# Tuning a nanobody against a DUF3168 protein

The target is a DUF3168 domain-containing protein from Pseudomonadota. The site lies mostly on its β-strands, where leucines sit among arginines and glutamates.

Target sequence: MSAERSFHAALLAGLRAGLGAQVNAIVQGPSATAAAPYVELGELLAGDWSTKDAAGRELRSLVLIRDGSDVPDRAQALGDAAEAALSSLGPALGDWRLVSLVLIRRRLVRERPGWLVLLEHRARLLAG

Starting nanobody: QVQLVETGGGLVQAGGSLRLSCAASGNTSNIFLMGWYRQAPGKQRELVAAIFGDGYTSYADSVQGRFTISRDNAKNAVYLQMNSLTPEDTAVYFCNAIADVPGTPYVGEAYWGQGTQVTVSS

Predicted complex (target, then binder):
């Protein structure tokens, strides 16, 4: 299984475990019928991060949390839960080892209607 | 304020190519993520490709190897080169930018273009 698929599967499982009772859906890519609040995972592929001795991949991931409330409080709380869930990933992800998972940025974005919490992470994985 | 203007959509036969362009104007220095989304009839909008402020690019699985996102920082423009098009690529394509809001830490603003229709005939 590729690093991308292994990481995506672990991310989805972690988010479901951490947020599944608090959101209407956690979806991989677009959903025709998801109602807010929901979590959307963008599938992102980044470049090679191989060392001399091991295959490696660097991934940039986006977790998008959408909530329809007039105030941002629930979206922010879900963002906090998502960060906690991500901090618990790994280190073993099937044939891959999660070497690092770094929050690059978190942003609260007004969407009319509602709110988006955007979480951008960088993951680095090595085979083995 | 950021304004996004899209060009390059149209009708193309299967196997053909199109190049979409998105010009950003206004306070563009705070943009940290630009991308292309698409929405086909009866489907939700999906992320197609993204380019980060540090130059990293990412693609949806369905377009990997066929589409290339690129950026011209001097022109504040983002491009989507679409090759080997199939009828499943038929959609309205939207340019998106997310920017930091000056003086408001941890808050971002999303901007969207008007959309440009891409139709791939068999």
């Amino acid at each position: 299984m590729s690093a991308e698929r292994s990481f995506h599967a672990a991310l989805l499982a972690g988010l479901r475990a951490g947020l599944g009772a608090q959101v209407n859906a956690i979806v991989q890519g677009p959903s025709a019928t998801a109602a807010a609040p929901y979590v959307e995972l963008g599938e992102l592929l980044a470049g090679d991060w191989s060392t001399k001795d091991a295959a490696g991949r660097e991934l940039r991931s986006l977790v998008l949390i959408r909530d329809g409330s007039d105030v941002p409080d629930r979206a922010q709380a879900l963002g906090d839960a998502a960060e906690a869930a991500l901090s618990s990933l790994g280190p073993a992800l099937g044939d891959w080892r999660l070497v690092s998972l770094v929050l690059i940025r978190r942003r609260l974005v007004r969407e009319r209607p509602g709110w988006l919490v955007l979480l951008e992470h960088r993951a680095r994985l090595l085979a083995g | 304020q950021v304004q996004l203007v899209e060009t390059g959509g149209g009708l193309v036969q299967a196997g053909g190519s199109l190049r979409l362009s998105c010009a950003a104007s206004g306070n563009t220095s705070n943009i940290f993520l630009m991308g292309w989304y698409r929405q086909a009839p009866g489907k939700q909008r999906e992320l197609v490709a993204a380019i980060f402020g540090d130059g990293y690019t990412s693609y949806a699985d369905s377009v990997q190897g066929r589409f290339t996102i690129s950026r011209d920082n001097a022109k504040n423009a983002v491009y989507l080169q679409m090759n080997s098009l199939t009828p499943e690529d038929t959609a309205v394509y939207f340019c998106n930018a997310i920017a930091d809001v000056p003086g408001t830490p941890y808050v971002g603003e999303a901007y969207w273009g008007q959309g440009t229709q891409v139709t791939v005939s068999s």

All structures and binding effects described here were computed, and none was tested by experiment. Residues are numbered sequentially along each chain, not by an antibody scheme.

In the starting model, the nanobody's CDR1 laid F32 against target R105 and R107, and L33 against target L62. CDR2 gathered around target R60, while CDR3 hydrogen-bonded to the backbone of target L108. Each candidate was built from and compared with the current lead, the best design up to that point.

## G108→A + E109→D

G108→A + E109→D in CDR3 was predicted to boost binding and was carried forward. Alanine kept glycine's backbone hydrogen bonding to target L108 and extended it to target R110, while the shorter acid at 109 made only glancing contacts. Being less flexible than glycine, alanine may have steadied the backbone pairing, though neither change was tested alone.

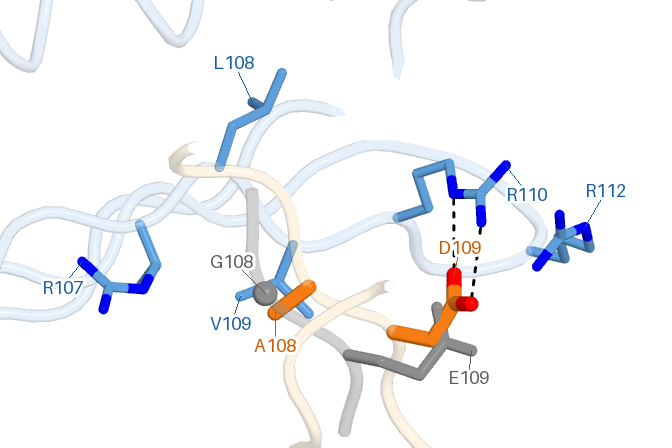
G108→A + E109→D, with old side chains in gray, new ones in orange, and target R107, L108, V109, R110 and R112 in blue. Dashes in these pictures mark polar contacts in a single prediction; some don't hold up in repeat predictions, and the text doesn't count them.

## F52→I + G53→S

With F52→I + G53→S in CDR2, predicted affinity was higher, and this candidate became the current lead. Phenylalanine had rested on target L62 and E120, whereas isoleucine met target L44 and E120. Serine brushed target R105, where glycine had lacked a consistent partner. Either change could account for the gain.

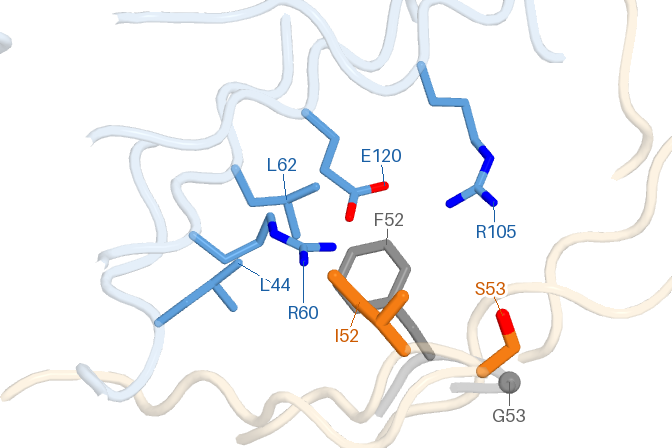
F52→I + G53→S beside target L44, R60, L62, R105 and E120.

## A108→P

A108→P underperformed badly in silico and was dropped. The CDR3 alanine had nestled against target R107 while bonding to the backbone of target L108 and R110. With proline, the complex could not be modeled reliably. Proline lacks an amide hydrogen and restricts the backbone, which probably prevented that pairing.

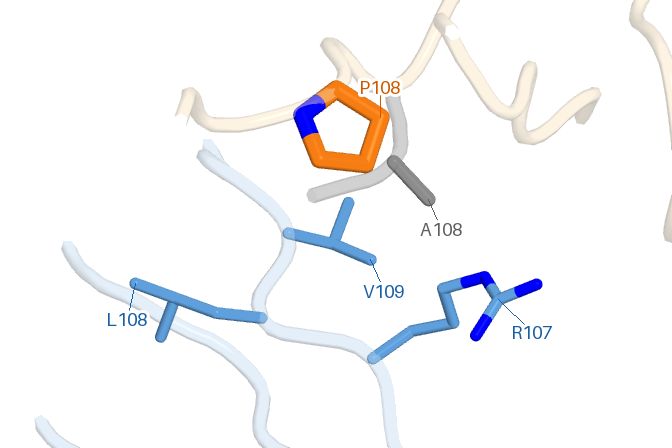
A108→P beside target R107, L108 and V109.

## S53→T + D100→L + Y106→R + V107→P

Predicted binding was far weaker with S53→T + D100→L + Y106→R + V107→P, so the current lead stood. Before, D100 in CDR3 had formed a salt bridge with target R107, Y106 had bonded to the backbone of target L108, and S53 and V107 had only grazed the target. Afterward, no dependable pose emerged. Removing an acid and adding an arginine near target arginines may have been costly, as may the proline.

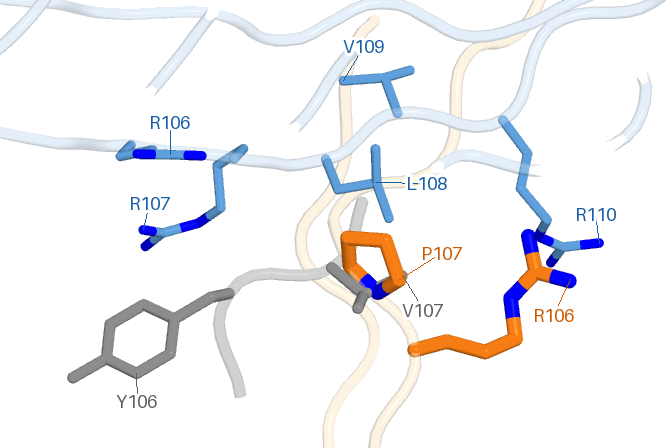
V107→P and Y106→R near target R106 through R110, with the variant laid onto the earlier design's pose.

## I52→F + S58→G + I98→Y + V107→L

I52→F + S58→G + I98→Y + V107→L outperformed the current lead in silico and replaced it. In CDR2, the restored phenylalanine added target R60 to its contacts, while glycine gave up serine's hydrogen bond to the backbone of target E43 and most of its contact with target L44.

In CDR3, tyrosine reached beyond target V109 to L116 and L118, and leucine settled against target L108 and R110, where valine had made little contact. An unfavorable approach between binder D54 and target E120 also disappeared. Fuller coverage of hydrophobic surface plausibly helped, but the gain belonged to the set as a whole.

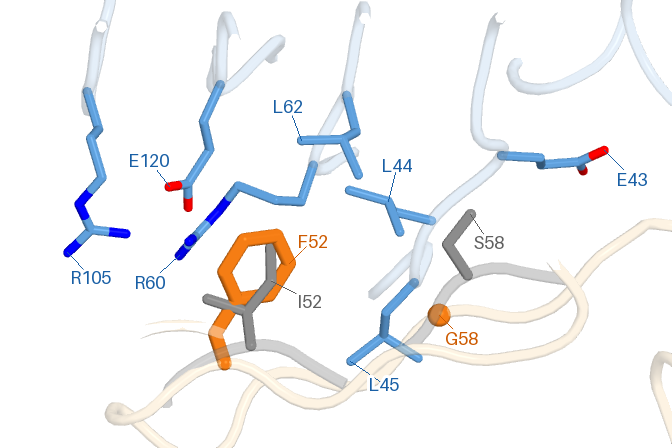
I52→F and S58→G among target E43, L44, L45, R60, L62 and E120.

## F32→T + Y106→R

F32→T + Y106→R was predicted to diminish binding sharply and was not kept. In CDR1, the phenylalanine ring had spanned target R105, R107 and L118, but threonine reached only R105. Arginine at binder position 106 preserved the backbone bond to target L108. Binder D100 gained a salt bridge with target R105, while binder L107 lost its packing against target R110. The missing ring and the added positive charge near target arginines are both plausible causes.

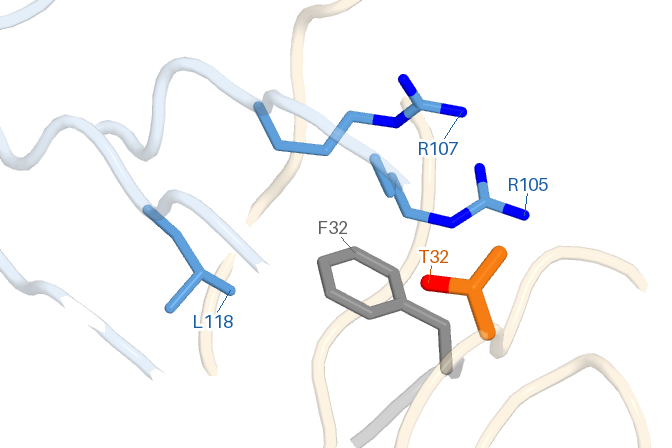
F32→T beside target R105, R107 and L118.

## G58→I

G58→I lowered predicted affinity, so glycine stayed. In CDR2 it had only skimmed target L44 and L45, whereas isoleucine pressed against target G42 and L62. The added contacts do not explain the loss, though a branched side chain may have fitted poorly so near the target's strand.

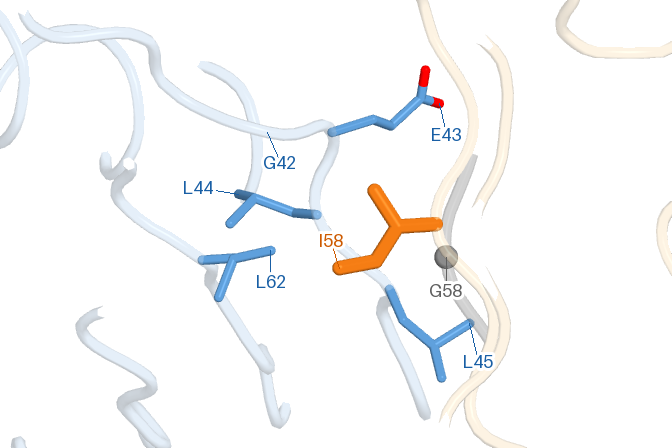
G58→I near target G42, E43, L44, L45 and L62.

## G58→E + Y59→F

The G58→E + Y59→F candidate underperformed by a wide margin in silico and was set aside. Both CDR2 positions had lain lightly by target L44, but the nanobody shifted and they now met target P30, with the new glutamate close to target E40. Despite fresh contacts elsewhere, binder F32, L33 and F52 lost their hold on target R105, L62 and R60, respectively. An acid was probably ill suited to a strand already carrying target E40 and E43.

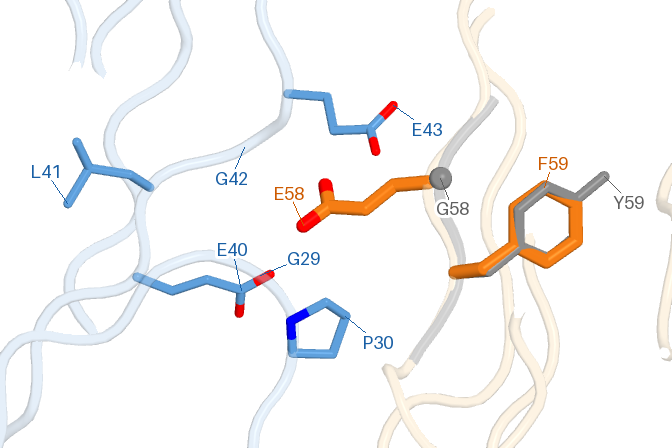
G58→E + Y59→F near target P30, E40 and E43, with the old binder laid onto the new pose.

## T57→L + A108→W

For T57→L + A108→W, predicted affinity was far lower, and neither change was retained. T57 in CDR2 had scarcely met target L45, while A108 had sat within CDR3's backbone pairing. The candidate had no trustworthy placement. Tryptophan may have been too bulky to let the backbones meet, although the leucine could also have contributed.

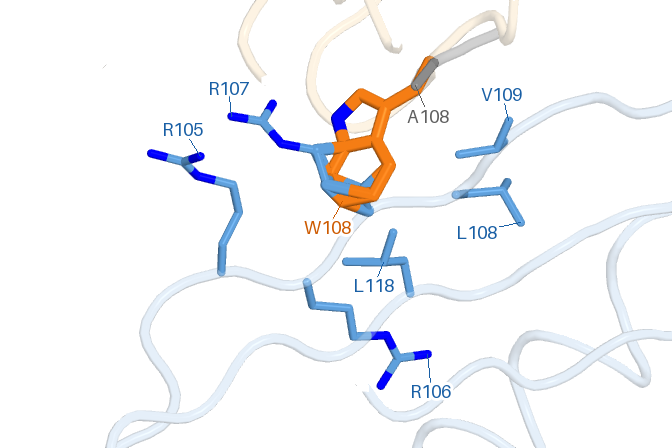
A108→W beside target R105 through V109 and L118.

## F32→K + L33→H

F32→K + L33→H made predicted binding much weaker and was discarded. These CDR1 residues had covered target R105, R107, L118 and L62, and without them the model found no convincing arrangement. Lysine likely suited the target's arginines poorly, and histidine would offer target L62 a more polar partner than leucine did.

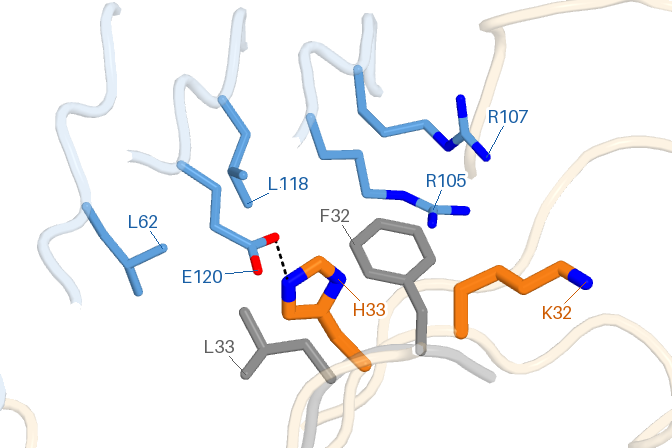
F32→K + L33→H near target L62, R105, R107, L118 and E120.

## Y98→T

Y98→T alone was predicted to diminish binding greatly, so tyrosine remained. Its ring had stretched from CDR3 across target V109, L116 and L118, while threonine hardly reached V109. This isolated change suggests that covering the hydrophobic patch takes a large side chain.

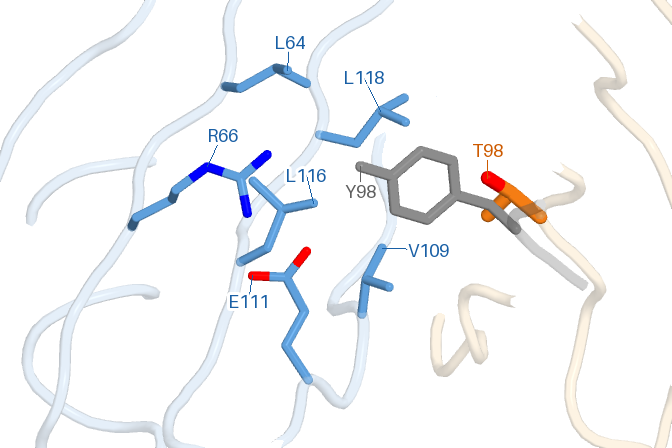
Y98→T among target L64, R66, V109, E111, L116 and L118.

## D54→N + Y56→T

D54→N + Y56→T in CDR2 underperformed severely in silico, leaving the current lead in place. Neutral asparagine lost the salt bridge to target R60. Threonine lost tyrosine's hydrogen bond to target E58 and its packing against R60, and merely brushed target L45. The nanobody shifted, making some new contacts but loosening those of its F32, L33 and F52. The acid and ring together may have anchored the loop at target R60.

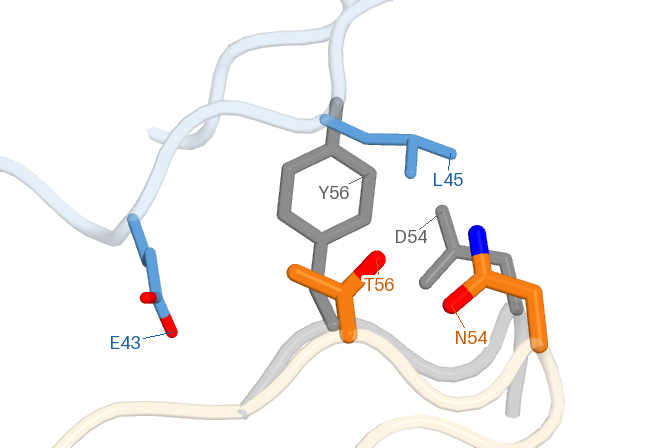
D54→N + Y56→T near target E43 and L45, with the old binder laid onto the new pose.

## F52→P + L107→K

Predicted binding was weaker with F52→P + L107→K, and the pair was not adopted. In CDR2, proline retained contact with target L44 but lost the ring's reach to R60 and E120. In CDR3, lysine made only faint contacts where leucine had fitted closely. Target R110 also lost its backbone bond to binder A108 and its salt bridge to binder D109. New packing by binder Q44 and Y56 apparently did not compensate.

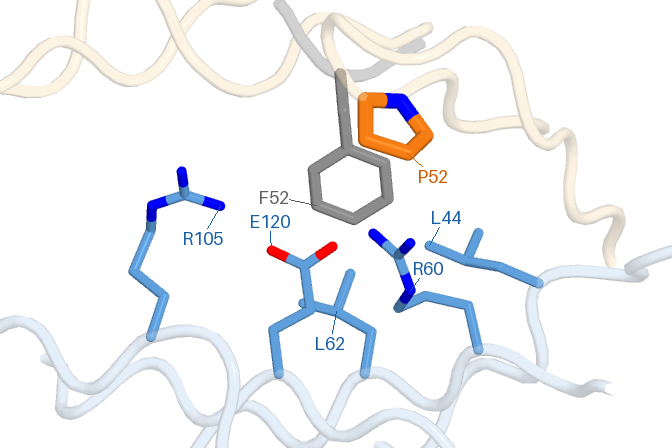
F52→P beside target L44, R60, L62, R105 and E120.

## T57→N

T57→N raised predicted affinity, and this candidate became the current lead. Threonine in CDR2 had lightly touched target L45, and asparagine lightly touched both L45 and A46. So small a difference in contacts leaves the gain unexplained.

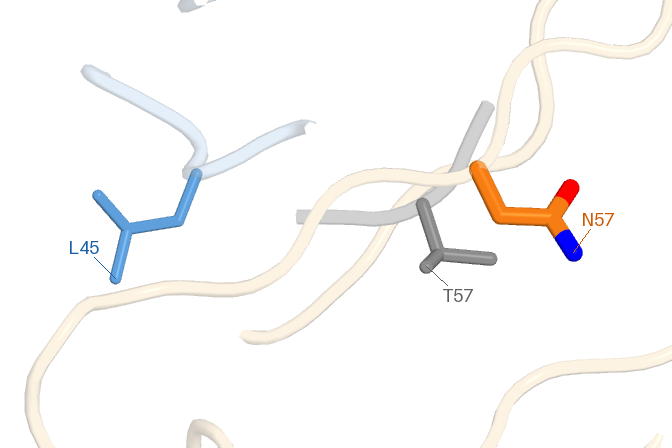
T57→N beside target L45.

## Y106→G + A108→G

With Y106→G + A108→G, predicted affinity fell steeply, and the current lead was kept. Both CDR3 glycines maintained their backbone hydrogen bonds, but alanine's contact with target R107 vanished. Farther away, binder L47, S53 and Y59 lost interactions with target L44, R105 and L45, respectively. A more flexible CDR3 may have seated the whole nanobody less securely.

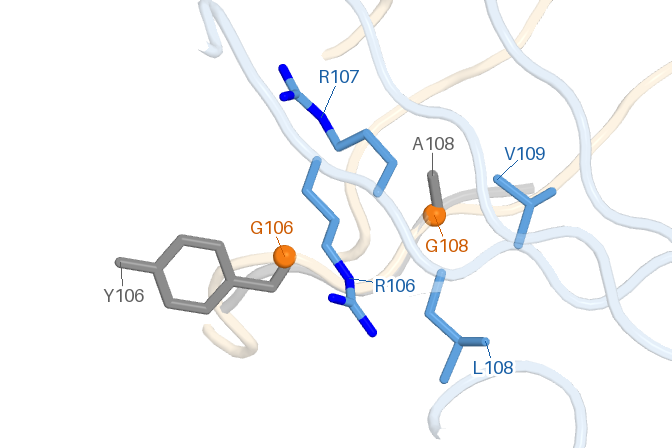
Y106→G + A108→G beside target R106, R107, L108 and V109.

## A108→I

A108→I gave much weaker predicted binding and was not carried forward. Alanine had fitted against target R107 within the backbone pairing, but isoleucine yielded no reliable complex. Its branched side chain probably needed more room than this CDR3 position offered, consistent with the tryptophan candidate.

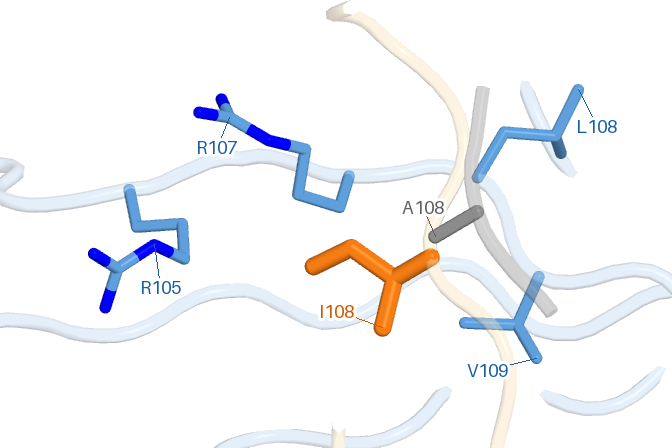
A108→I beside target R105, R107, L108 and V109.

## The final design

The best design overall was the T57→N candidate, which far outperformed the starting nanobody in silico. It carried G53→S + T57→N + S58→G + I98→Y + V107→L + G108→A + E109→D, with F52 restored.

Final sequence: QVQLVETGGGLVQAGGSLRLSCAASGNTSNIFLMGWYRQAPGKQRELVAAIFSDGYNGYADSVQGRFTISRDNAKNAVYLQMNSLTPEDTAVYFCNAYADVPGTPYLADAYWGQGTQVTVSS

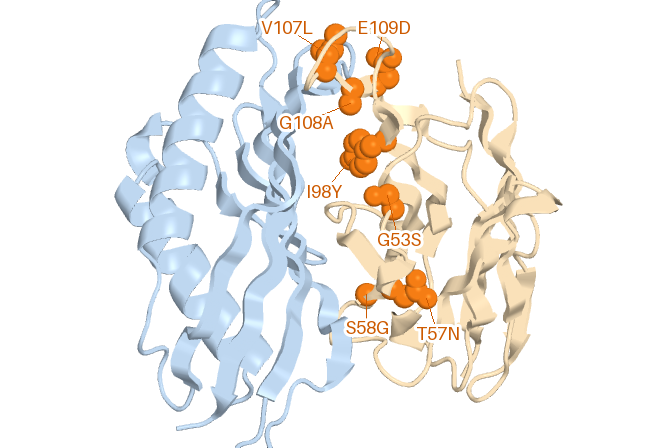
The whole final complex, with the target in pale blue, the binder in pale orange and side chains that differ from the start as orange spheres.

## What this target wants from a binder

The predictions favor a CDR3 whose backbone at 106 and 108 pairs with the target strand carrying L108 and R110. Alanine fared best at binder position 108, and every candidate that replaced Y106 did much worse, though always with other changes. Around this pairing, the favored design placed a large aromatic at 98 over target V109, L116 and L118, leucine at 107, and acids at 100 and 109 opposite target R107 and R110.

In the other loops, the models favor hydrophobic F32 and L33 over target R105, R107 and L62, a sizable hydrophobic residue at 52, and an acid at 54 with an aromatic at 56 around target R60. They also favor asparagine over threonine at 57 and a small residue at 58.

They argue against proline or bulk at binder position 108, glycines at both 106 and 108, a small side chain at 98, and isoleucine or an acid at 58. Added positive charge near the target's arginines also looks unfavorable, although it was only ever tried alongside other changes.